# Side-chain changes in a nanobody directed at a Salinisphaera NUDIX hydrolase

The surface that the nanobody covers on its target, a NUDIX hydrolase from Salinisphaera, combines a glycine-rich strand, a glutamate-bearing helix and neighbouring strands with hydrophobic side chains. The surrounding loops carry both acidic and basic residues.

Target sequence: MQPRFDAAFAIVLDRASRVLLCHRTDRDAWNLPGGGRAPGESPRKTLLREVAEETGLRVALARHVGRYRVPSQGVVVETWQCTVVGGNLRCSDEADRVGWFFHTALPATTLPRHVERVADALAGDPRVLRRTQ

Starting nanobody: QVQLVESGGGLVQAGDSLRLSCAASGLTSSIKSMGWFRQAPGREREFVASISWSGDTRYGTDSVKGRFAISRDNAKNTMYLQMNSLKPEDTAVYYCAASTSPRYPFDYSYWGQGTQVTVSS

Predicted complex (target, then binder):
């Protein structure tokens, strides 16, 4: 049985180890592609759907980075490192800008919790993290 | 734009009940979920409960679950938090919040000013 989760976010890396981020249409913020779980979805299904809908890219899951409790939002978030396997990068109704950023030069308005998830993914620890944010 | 106004807070004794109300106005048809948060002195704001447009509810801590009940009246664009068996640890400013994001219903962009709940022993 899959543990319950409320949302999933992807650390999509390119060959230069840049991270894919989306600028949200509903606020001045950058975040990882991802979002809320639909009924019955596994983390894999959530990630594949959200990344395609927001960015046009098809991805494969490469590594489970961690499970994050976010008490201030009342959610449990799954985060996976992913690789691009197809599609064409584009904006969407929910992301008015998309781009690749080195983890040392993320936009200043990147959501702080998402900055931490990027750092966790790139720390090189192969274990699945369990973290409270 | 969405505006949120809380009401119903006050000073009560342990074991009492209170019902908080949150009236939403403006572009209320865009609201996808609403929630209650609280912040006690010296503590970080914490999630209390939420309700989605479809009626799905979620509660933050085990100590709140079973004592508090969130509900919503869509016709009045008002959300309620029924708080029963109140304890001194429930003392906090309670905030109403709303999300208009179908993909990020847990990412609350609109907040009320808060209503004080004080529970004396």
């Amino acid at each position: 049985m899959q543990p319950r989760f409320d949302a999933a976010f992807a650390i999509v890396l390119d060959r230069a180890s840049r991270v894919l981020l989306c600028h949200r249409t509903d606020r001045d913020a950058w975040n990882l592609p991802g979002g809320g779980r639909a009924p019955g979805e596994s983390p894999r299904k959530t990630l594949l759907r959200e990344v395609a809908e927001e960015t046009g890219l098809r991805v494969a899951l490469a590594r489970h980075v961690g499970r994050y409790r976010v008490p201030s939002q009342g959610v449990v978030v799954e985060t996976w490192q992913c690789t691009v396997v197809g599609g064409n990068l584009r904006c969407s109704d929910e992301a008015d800008r998309v781009g690749w950023f080195f983890h040392t030069a993320l936009p200043a308005t990147t959501l702080p919790r998402h900055v931490e998830r990027v750092a966790d993914a790139l720390a090189g620890d192969p274990r699945v993290l369990r973290r409270t944010q | 734009q969405v505006q949120l106004v809380e009401s119903g807070g006050g000073l009560v004794q342990a074991g009492d009940s209170l019902r908080l109300s949150c009236a939403a106005s403006g572009l209320t048809s865009s609201i996808k979920s609403m929630g209650w948060f609280r912040q006690a002195p010296g503590r970080e704001r914490e999630f209390v409960a939420s309700i989605s447009w479809s009626g799905d509810t979620r509660y933050g801590t085990d100590s709140v679950k079973g004592r508090f009940a969130i509900s919503r009246d869509n016709a009045k664009n008002t959300m309620y938090l029924q708080m029963n068996s109140l304890k001194p640890e429930d003392t906090a400013v309670y905030y109403c919040a709303a999300s208009t994001s179908p993909r990020y219903p847990f990412d609350y962009s609109y907040w009320g000013q808060g209503t004080q709940v004080t529970v004396s022993s």

All structures and binding outcomes here are computed predictions, not laboratory measurements. Numbering runs sequentially along each chain, without an antibody scheme, and residues belong to the nanobody unless assigned to the target. Each round alters the running best and is compared with it. The first running best is the starting design, which has no reliably predicted position on the target.

## Round 1: p.Tyr104Gln

With p.Tyr104Gln in CDR3, predicted affinity falls. An aromatic ring gives way to a smaller amide, but neither design is placed reliably enough for contacts to explain the loss.

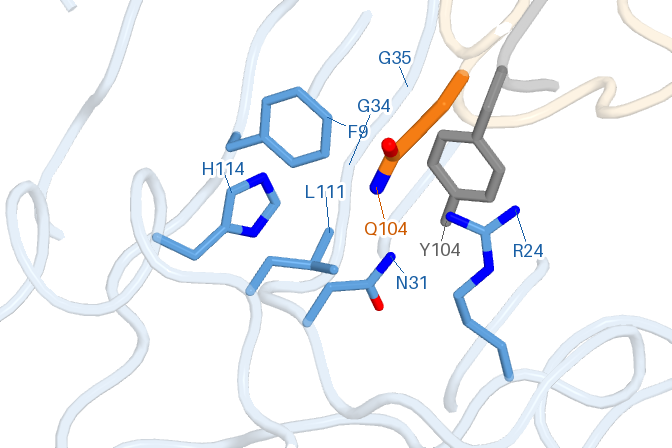
The p.Tyr104Gln change, with the old side chain gray, the new one orange and target residues, including Phe9, Arg24 and Asn31, blue. Each close-up shows one of several predicted models, with close polar atoms joined by dashes; the text counts only contacts that most of the models share.

## Round 2: p.Asp107Ser

The p.Asp107Ser variant is expected to be a weaker binder than the starting design. CDR3 loses a negative charge, and the binding geometry remains uncertain.

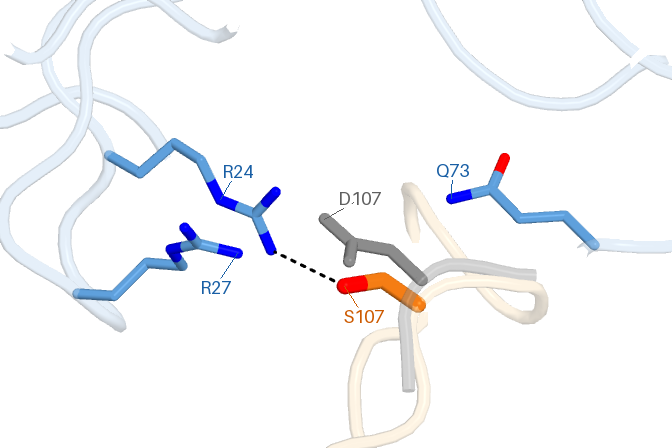
The p.Asp107Ser change with target Arg24, Arg27 and Gln73.

## Round 3: p.Arg58Asp and p.Tyr104Asn

Together, p.Arg58Asp and p.Tyr104Asn are inferior by the score. One reverses a CDR2 charge and the other swaps a CDR3 ring for a short amide. Their effects cannot be separated, and no dependable complex emerges.

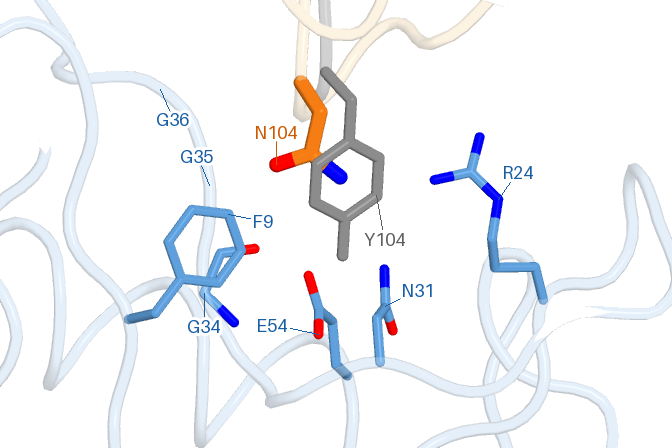
The p.Tyr104Asn change with target Phe9, Arg24, Asn31 and Glu54.

## Round 4: p.Arg103Gln and p.Phe106Leu

Predicted affinity falls when p.Arg103Gln accompanies p.Phe106Leu. CDR3 gives up a positive charge and an aromatic ring, again without a trustworthy interface to interpret.

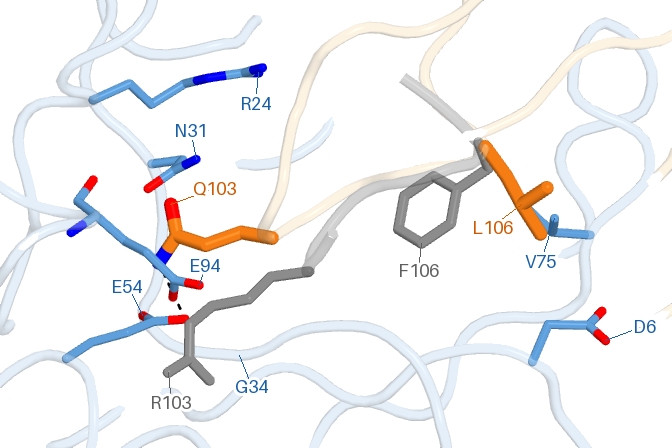
The p.Arg103Gln and p.Phe106Leu changes with target Asp6, Glu54, Val75 and Glu94.

## Round 5: p.Ser101His and p.Phe106Leu

Combining p.Ser101His with p.Phe106Leu is expected to give a weaker binder. CDR3 gains an imidazole and loses a phenyl ring. Leu106 is shared with the previous round but is untested alone, and the nanobody's placement is unresolved.

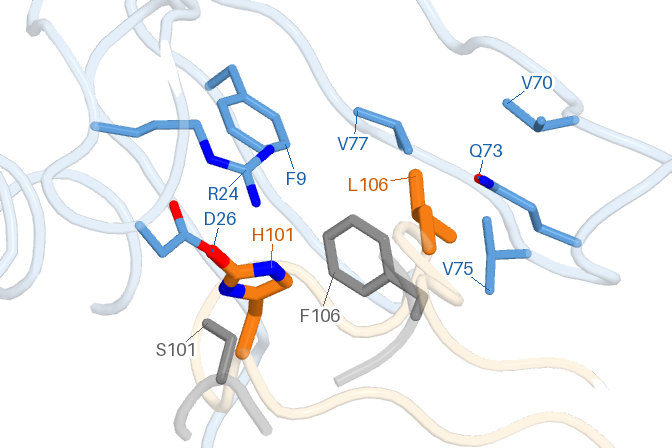
The p.Ser101His and p.Phe106Leu changes with target Phe9, Asp26, Gln73 and Val75.

## Round 6: p.Ser101Leu and p.Asp107Tyr

The design carrying p.Ser101Leu and p.Asp107Tyr is inferior by the score. This bulkier, more hydrophobic CDR3 finds no convincing position on the target, and the starting design remains the running best.

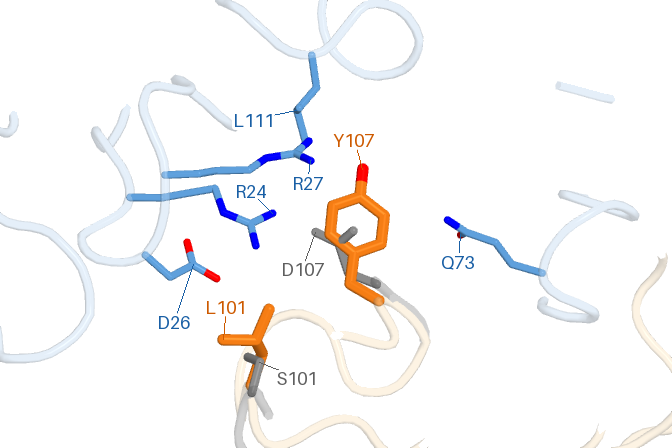
The p.Ser101Leu and p.Asp107Tyr changes with target Arg24, Asp26, Arg27 and Leu111.

## Round 7: p.Pro102Arg

With p.Pro102Arg, predicted affinity rises, and the variant becomes the running best. The complex is now defined well enough to read. Arg102 in CDR3 forms salt bridges with target Glu53, on the helix, and target Glu94, in a loop. It also rests against the latter and hydrogen-bonds to it through its own backbone.

Arginine plausibly supplies two things that proline lacks: a positive charge to complement the glutamates, and a backbone NH able to donate a hydrogen bond.

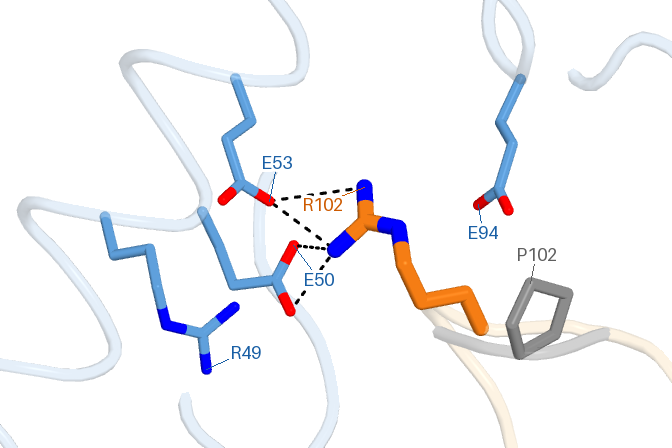
The p.Pro102Arg change with target Arg49, Glu50, Glu53 and Glu94.

## Round 8: p.Arg103His and p.Tyr104Gln

The variant with p.Arg103His and p.Tyr104Gln is expected to be a much stronger binder, and both CDR3 changes are carried forward.

Beforehand, Arg103 forms salt bridges with target Glu54 and Glu94 and a main-chain hydrogen bond with target Gly36. His103 trades these for hydrogen bonds to target Glu50, Glu54 and the Gly34 backbone. It nestles among target Glu50, Glu53, Glu54 and Glu94, keeping a backbone hydrogen bond to the last. Gln104 loses the tyrosine's hydrogen bonds to target Asn31 and the Leu32 backbone, but still lies against target Phe9 and Asn31 and also reaches target Arg24.

Elsewhere, Ser101 gains a hydrogen bond to target Glu94, framework Phe47 meets target Ser72, and Phe106 shifts from target Ala7 to target Asp6. The smaller side chains may let the loop seat more closely. Neither change can take sole credit, and the loss with p.Tyr104Gln alone in round 1 comes from a different background.

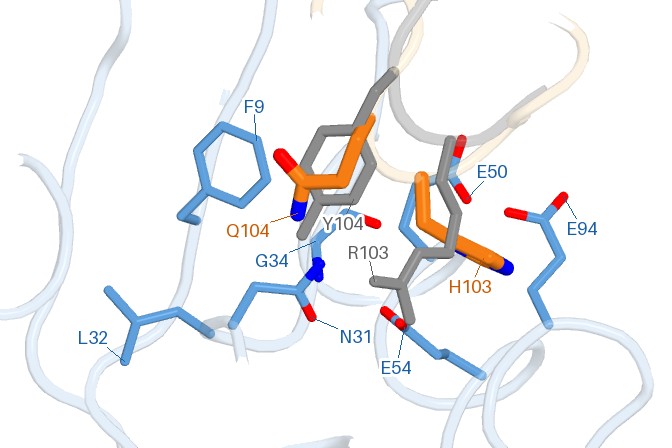
The p.Arg103His and p.Tyr104Gln changes with target Phe9, Asn31, Gly34, Glu50, Glu54 and Glu94.

## Round 9: p.Arg58Ala and p.Asp107Phe

Predicted affinity falls sharply with p.Arg58Ala and p.Asp107Phe. In CDR2, Arg58 forms a salt bridge with target Asp6, although it lies near the like charge of target Arg4. Ala58 merely grazes target Gly74. In CDR3, Phe107 replaces the aspartate's salt bridges to target Arg24 and Arg27 with packing against those residues and target Leu111.

Ser109 gains a hydrogen bond to target Asp26, but His103 loses its bonds to target Gly34 and Glu54, and Gln104 leaves target Asn31. The missing charge pairs are a likely cause, though each change's share is unknown.

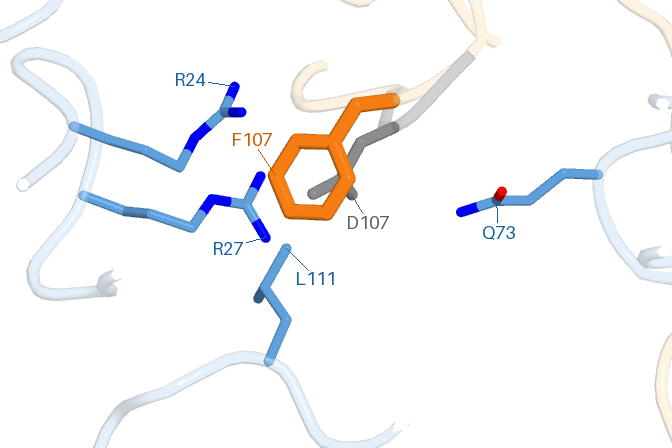
The p.Asp107Phe change with target Arg24, Arg27, Gln73 and Leu111.

## Round 10: p.Ser101Ile

The p.Ser101Ile variant is inferior by the score. Isoleucine presses against target Asp26 and Glu94 but cannot reproduce the serine's hydrogen bond to the latter, suggesting that a small hydroxyl suits this acidic spot better.

Other contacts rearrange too. Arg58 gains hydrogen bonds to the target backbone at Gln73 and Gly74 but no longer leans on target Asp6, and Asp56 in CDR2 loses its salt bridge with target Arg37.

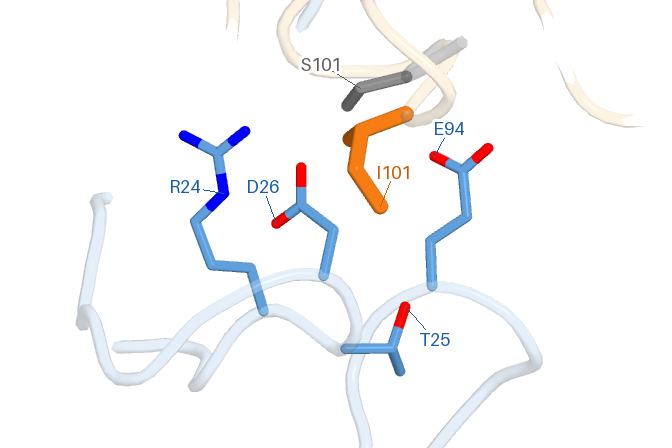
The p.Ser101Ile change with target Arg24, Thr25, Asp26 and Glu94.

## Round 11: p.His103Tyr

A weaker binder is expected from p.His103Tyr. Tyrosine sits among the same target glutamates but makes none of the histidine's hydrogen bonds, and Gln104 loses contact with target Arg24. Filling this site with a ring appears insufficient, and the compact imidazole probably positions its polar atoms better.

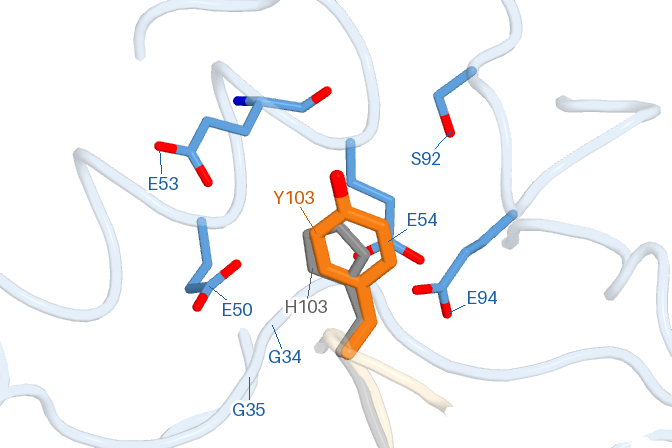
The p.His103Tyr change with target Gly34, Glu50, Glu53, Glu54 and Glu94.

## Round 12: p.Ser33Thr

The p.Ser33Thr variant is superior by the score and becomes the running best. Neither residue at this CDR1 position touches the target consistently, so contacts do not explain the gain. The branched threonine might steady the nanobody's own structure.

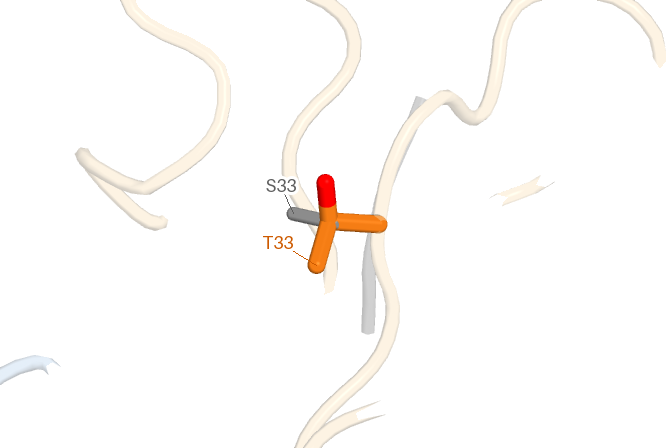
The p.Ser33Thr change, with no target residue near enough to be drawn.

## Round 13: p.Ser50Leu

Predicted affinity is essentially unchanged by p.Ser50Leu, which is not retained. Ser50 in CDR2 has no persistent target contact, and leucine only brushes target Gln73, Gly74 and Val75. Arg58 meanwhile shifts its packing from target Asp6 to target Arg4. The extra bulk seems tolerated but unproductive.

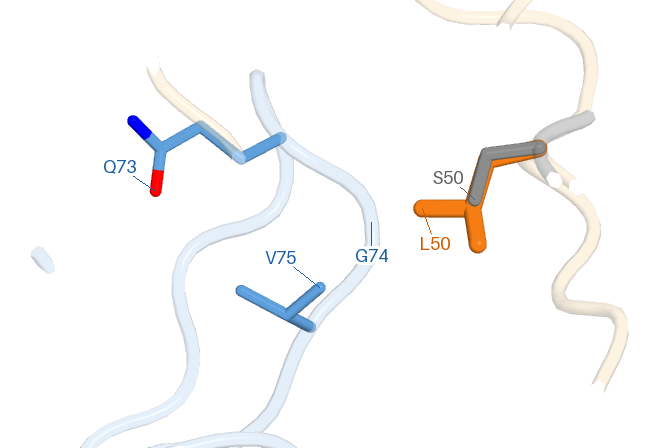
The p.Ser50Leu change with target Gln73, Gly74 and Val75.

## Round 14: p.Arg58Tyr

With p.Arg58Tyr, predicted affinity falls. Tyrosine still lies against target Asp6 but cannot form the arginine's salt bridge. This isolated change suggests that the positive charge matters, in keeping with the losses in the paired rounds that place aspartate or alanine here.

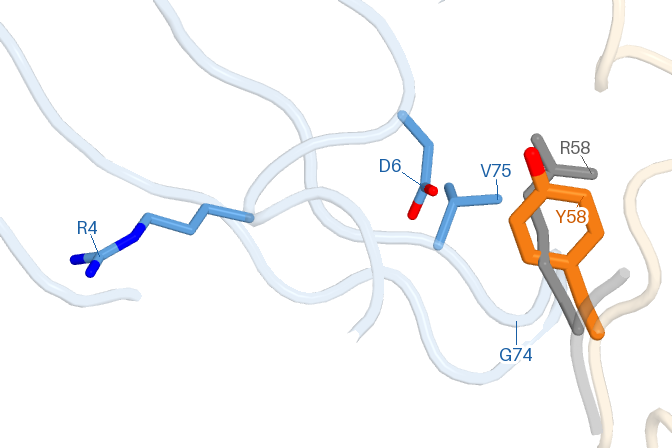
The p.Arg58Tyr change with target Arg4, Asp6, Gly74 and Val75.

## Round 15: p.Pro105Gln and p.Asp107Ser

The combination of p.Pro105Gln and p.Asp107Ser is far inferior by the score. Gln105 in CDR3, like the proline, only skims target Gly36. Ser107 hydrogen-bonds to target Arg24 and Arg27, so neutral interactions replace salt bridges. Asp56 also loses its bridge to target Arg37, and His103 its bond to target Gly34. Lost charge, a loosened loop or both could be responsible.

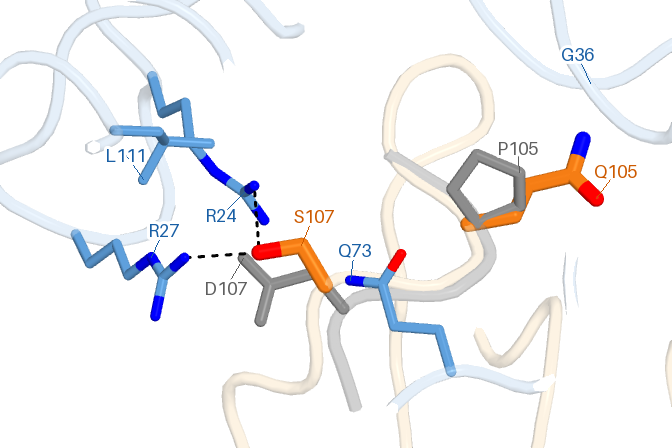
The p.Pro105Gln and p.Asp107Ser changes with target Arg24, Arg27 and Gly36.

## Round 16: p.Pro105Arg

The p.Pro105Arg variant is expected to be a much weaker binder. Arginine engages the target more than proline does, lying against target Gly36 and hydrogen-bonding to the backbone of target Arg37. However, the Asp56 salt bridge to that arginine disappears, and His103 exchanges its bond to target Gly34 for a main-chain bond to target Gly36.

The same losses accompany Gln105 in round 15, which suggests that proline serves by holding CDR3 in shape.

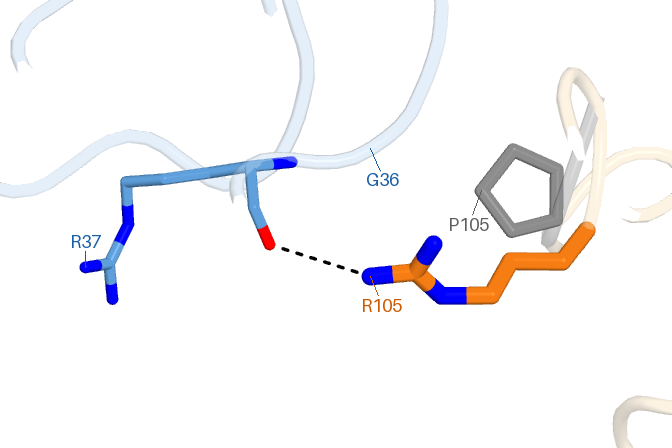
The p.Pro105Arg change with target Gly36 and Arg37.

## Round 17: p.Gln104Leu and p.Ser109Asp

Predicted affinity falls steeply when p.Gln104Leu is paired with p.Ser109Asp. Leu104 stays against target Phe9 and Arg24 but trades target Asn31 for target Leu111. Later in CDR3, Asp109 forms a salt bridge with target Arg27, whereas serine only lightly contacts target Arg24 and Asp26.

Meanwhile, Ser101 and Arg102 lose their hydrogen bonds to target Glu94, and Arg102 loses a salt bridge with target Asp93. Disengagement from this acidic loop may outweigh the new charge pair, but cannot be assigned to either change alone.

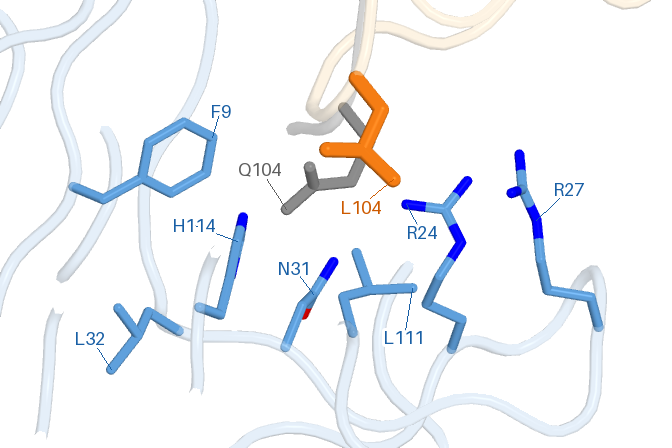
The p.Gln104Leu change with target Phe9, Arg24, Asn31 and Leu111.

## Round 18: p.Phe106Trp

By the score, p.Phe106Trp is inferior to the running best. Phe106 rests on target Asp6, Gln73 and Val75. Tryptophan leaves the first of these and spreads onto target Ala7, Phe9, Gly35 and Gly36. Although new hydrogen bonds appear elsewhere, Phe47 separates from target Gln73 and Gly74, and Asp56 loses its bridge to target Arg37. The larger ring seems to gain its contacts at the expense of others.

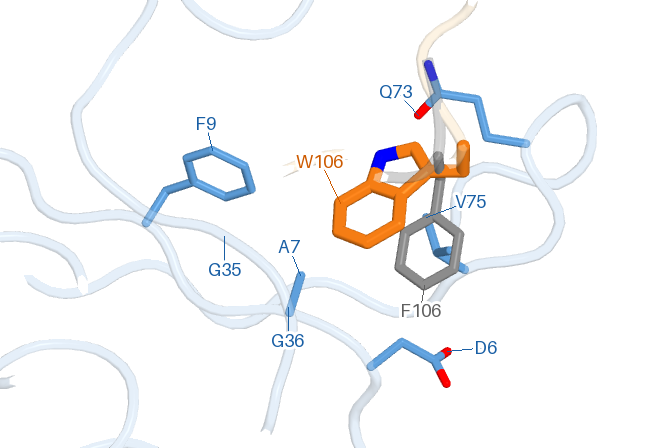
The p.Phe106Trp change with target Asp6, Ala7, Phe9, Gln73 and Val75.

## The resulting design

The overall best design carries p.Ser33Thr, p.Pro102Arg, p.Arg103His and p.Tyr104Gln. It is expected to be a much stronger binder than the starting nanobody, and its interface is predicted with confidence.

Final sequence: QVQLVESGGGLVQAGDSLRLSCAASGLTSSIKTMGWFRQAPGREREFVASISWSGDTRYGTDSVKGRFAISRDNAKNTMYLQMNSLKPEDTAVYYCAASTSRHQPFDYSYWGQGTQVTVSS

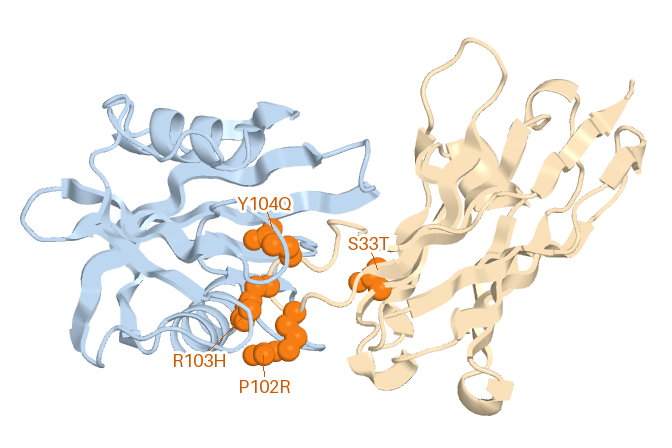
The whole final complex, with the target pale blue, the nanobody pale orange and side chains that differ from the start as orange spheres.

## What the predictions favor for this target

CDR3 carries most of the modelled interface. Facing the target's acidic residues, the predictions favor a small hydrogen-bonding serine at 101, arginine at 102 to pair with target Glu53 and Asp93, and histidine at 103 to bond with target Glu50 and the Gly34 backbone. In that setting, glutamine at 104 fits against target Phe9, Arg24 and Asn31. Proline is preferred at 105, phenylalanine at 106 against target Gln73 and Val75, and aspartate at 107 opposite target Arg24 and Arg27.

Outside CDR3, the favored design pairs Asp56 with target Arg37 and Arg58 with target Asp6, while Phe47 covers the target's Ser72–Gly74 loop and Ser54 meets target Pro39. Threonine is preferred to serine at 33 despite making no lasting contact.

The predictions disfavor removing the charge at 58 or 107, placing hydrophobic bulk at 101, enlarging the ring at 103 or 106, and replacing Pro105. A new local contact tends not to pay when established hydrogen bonds and salt bridges are lost elsewhere.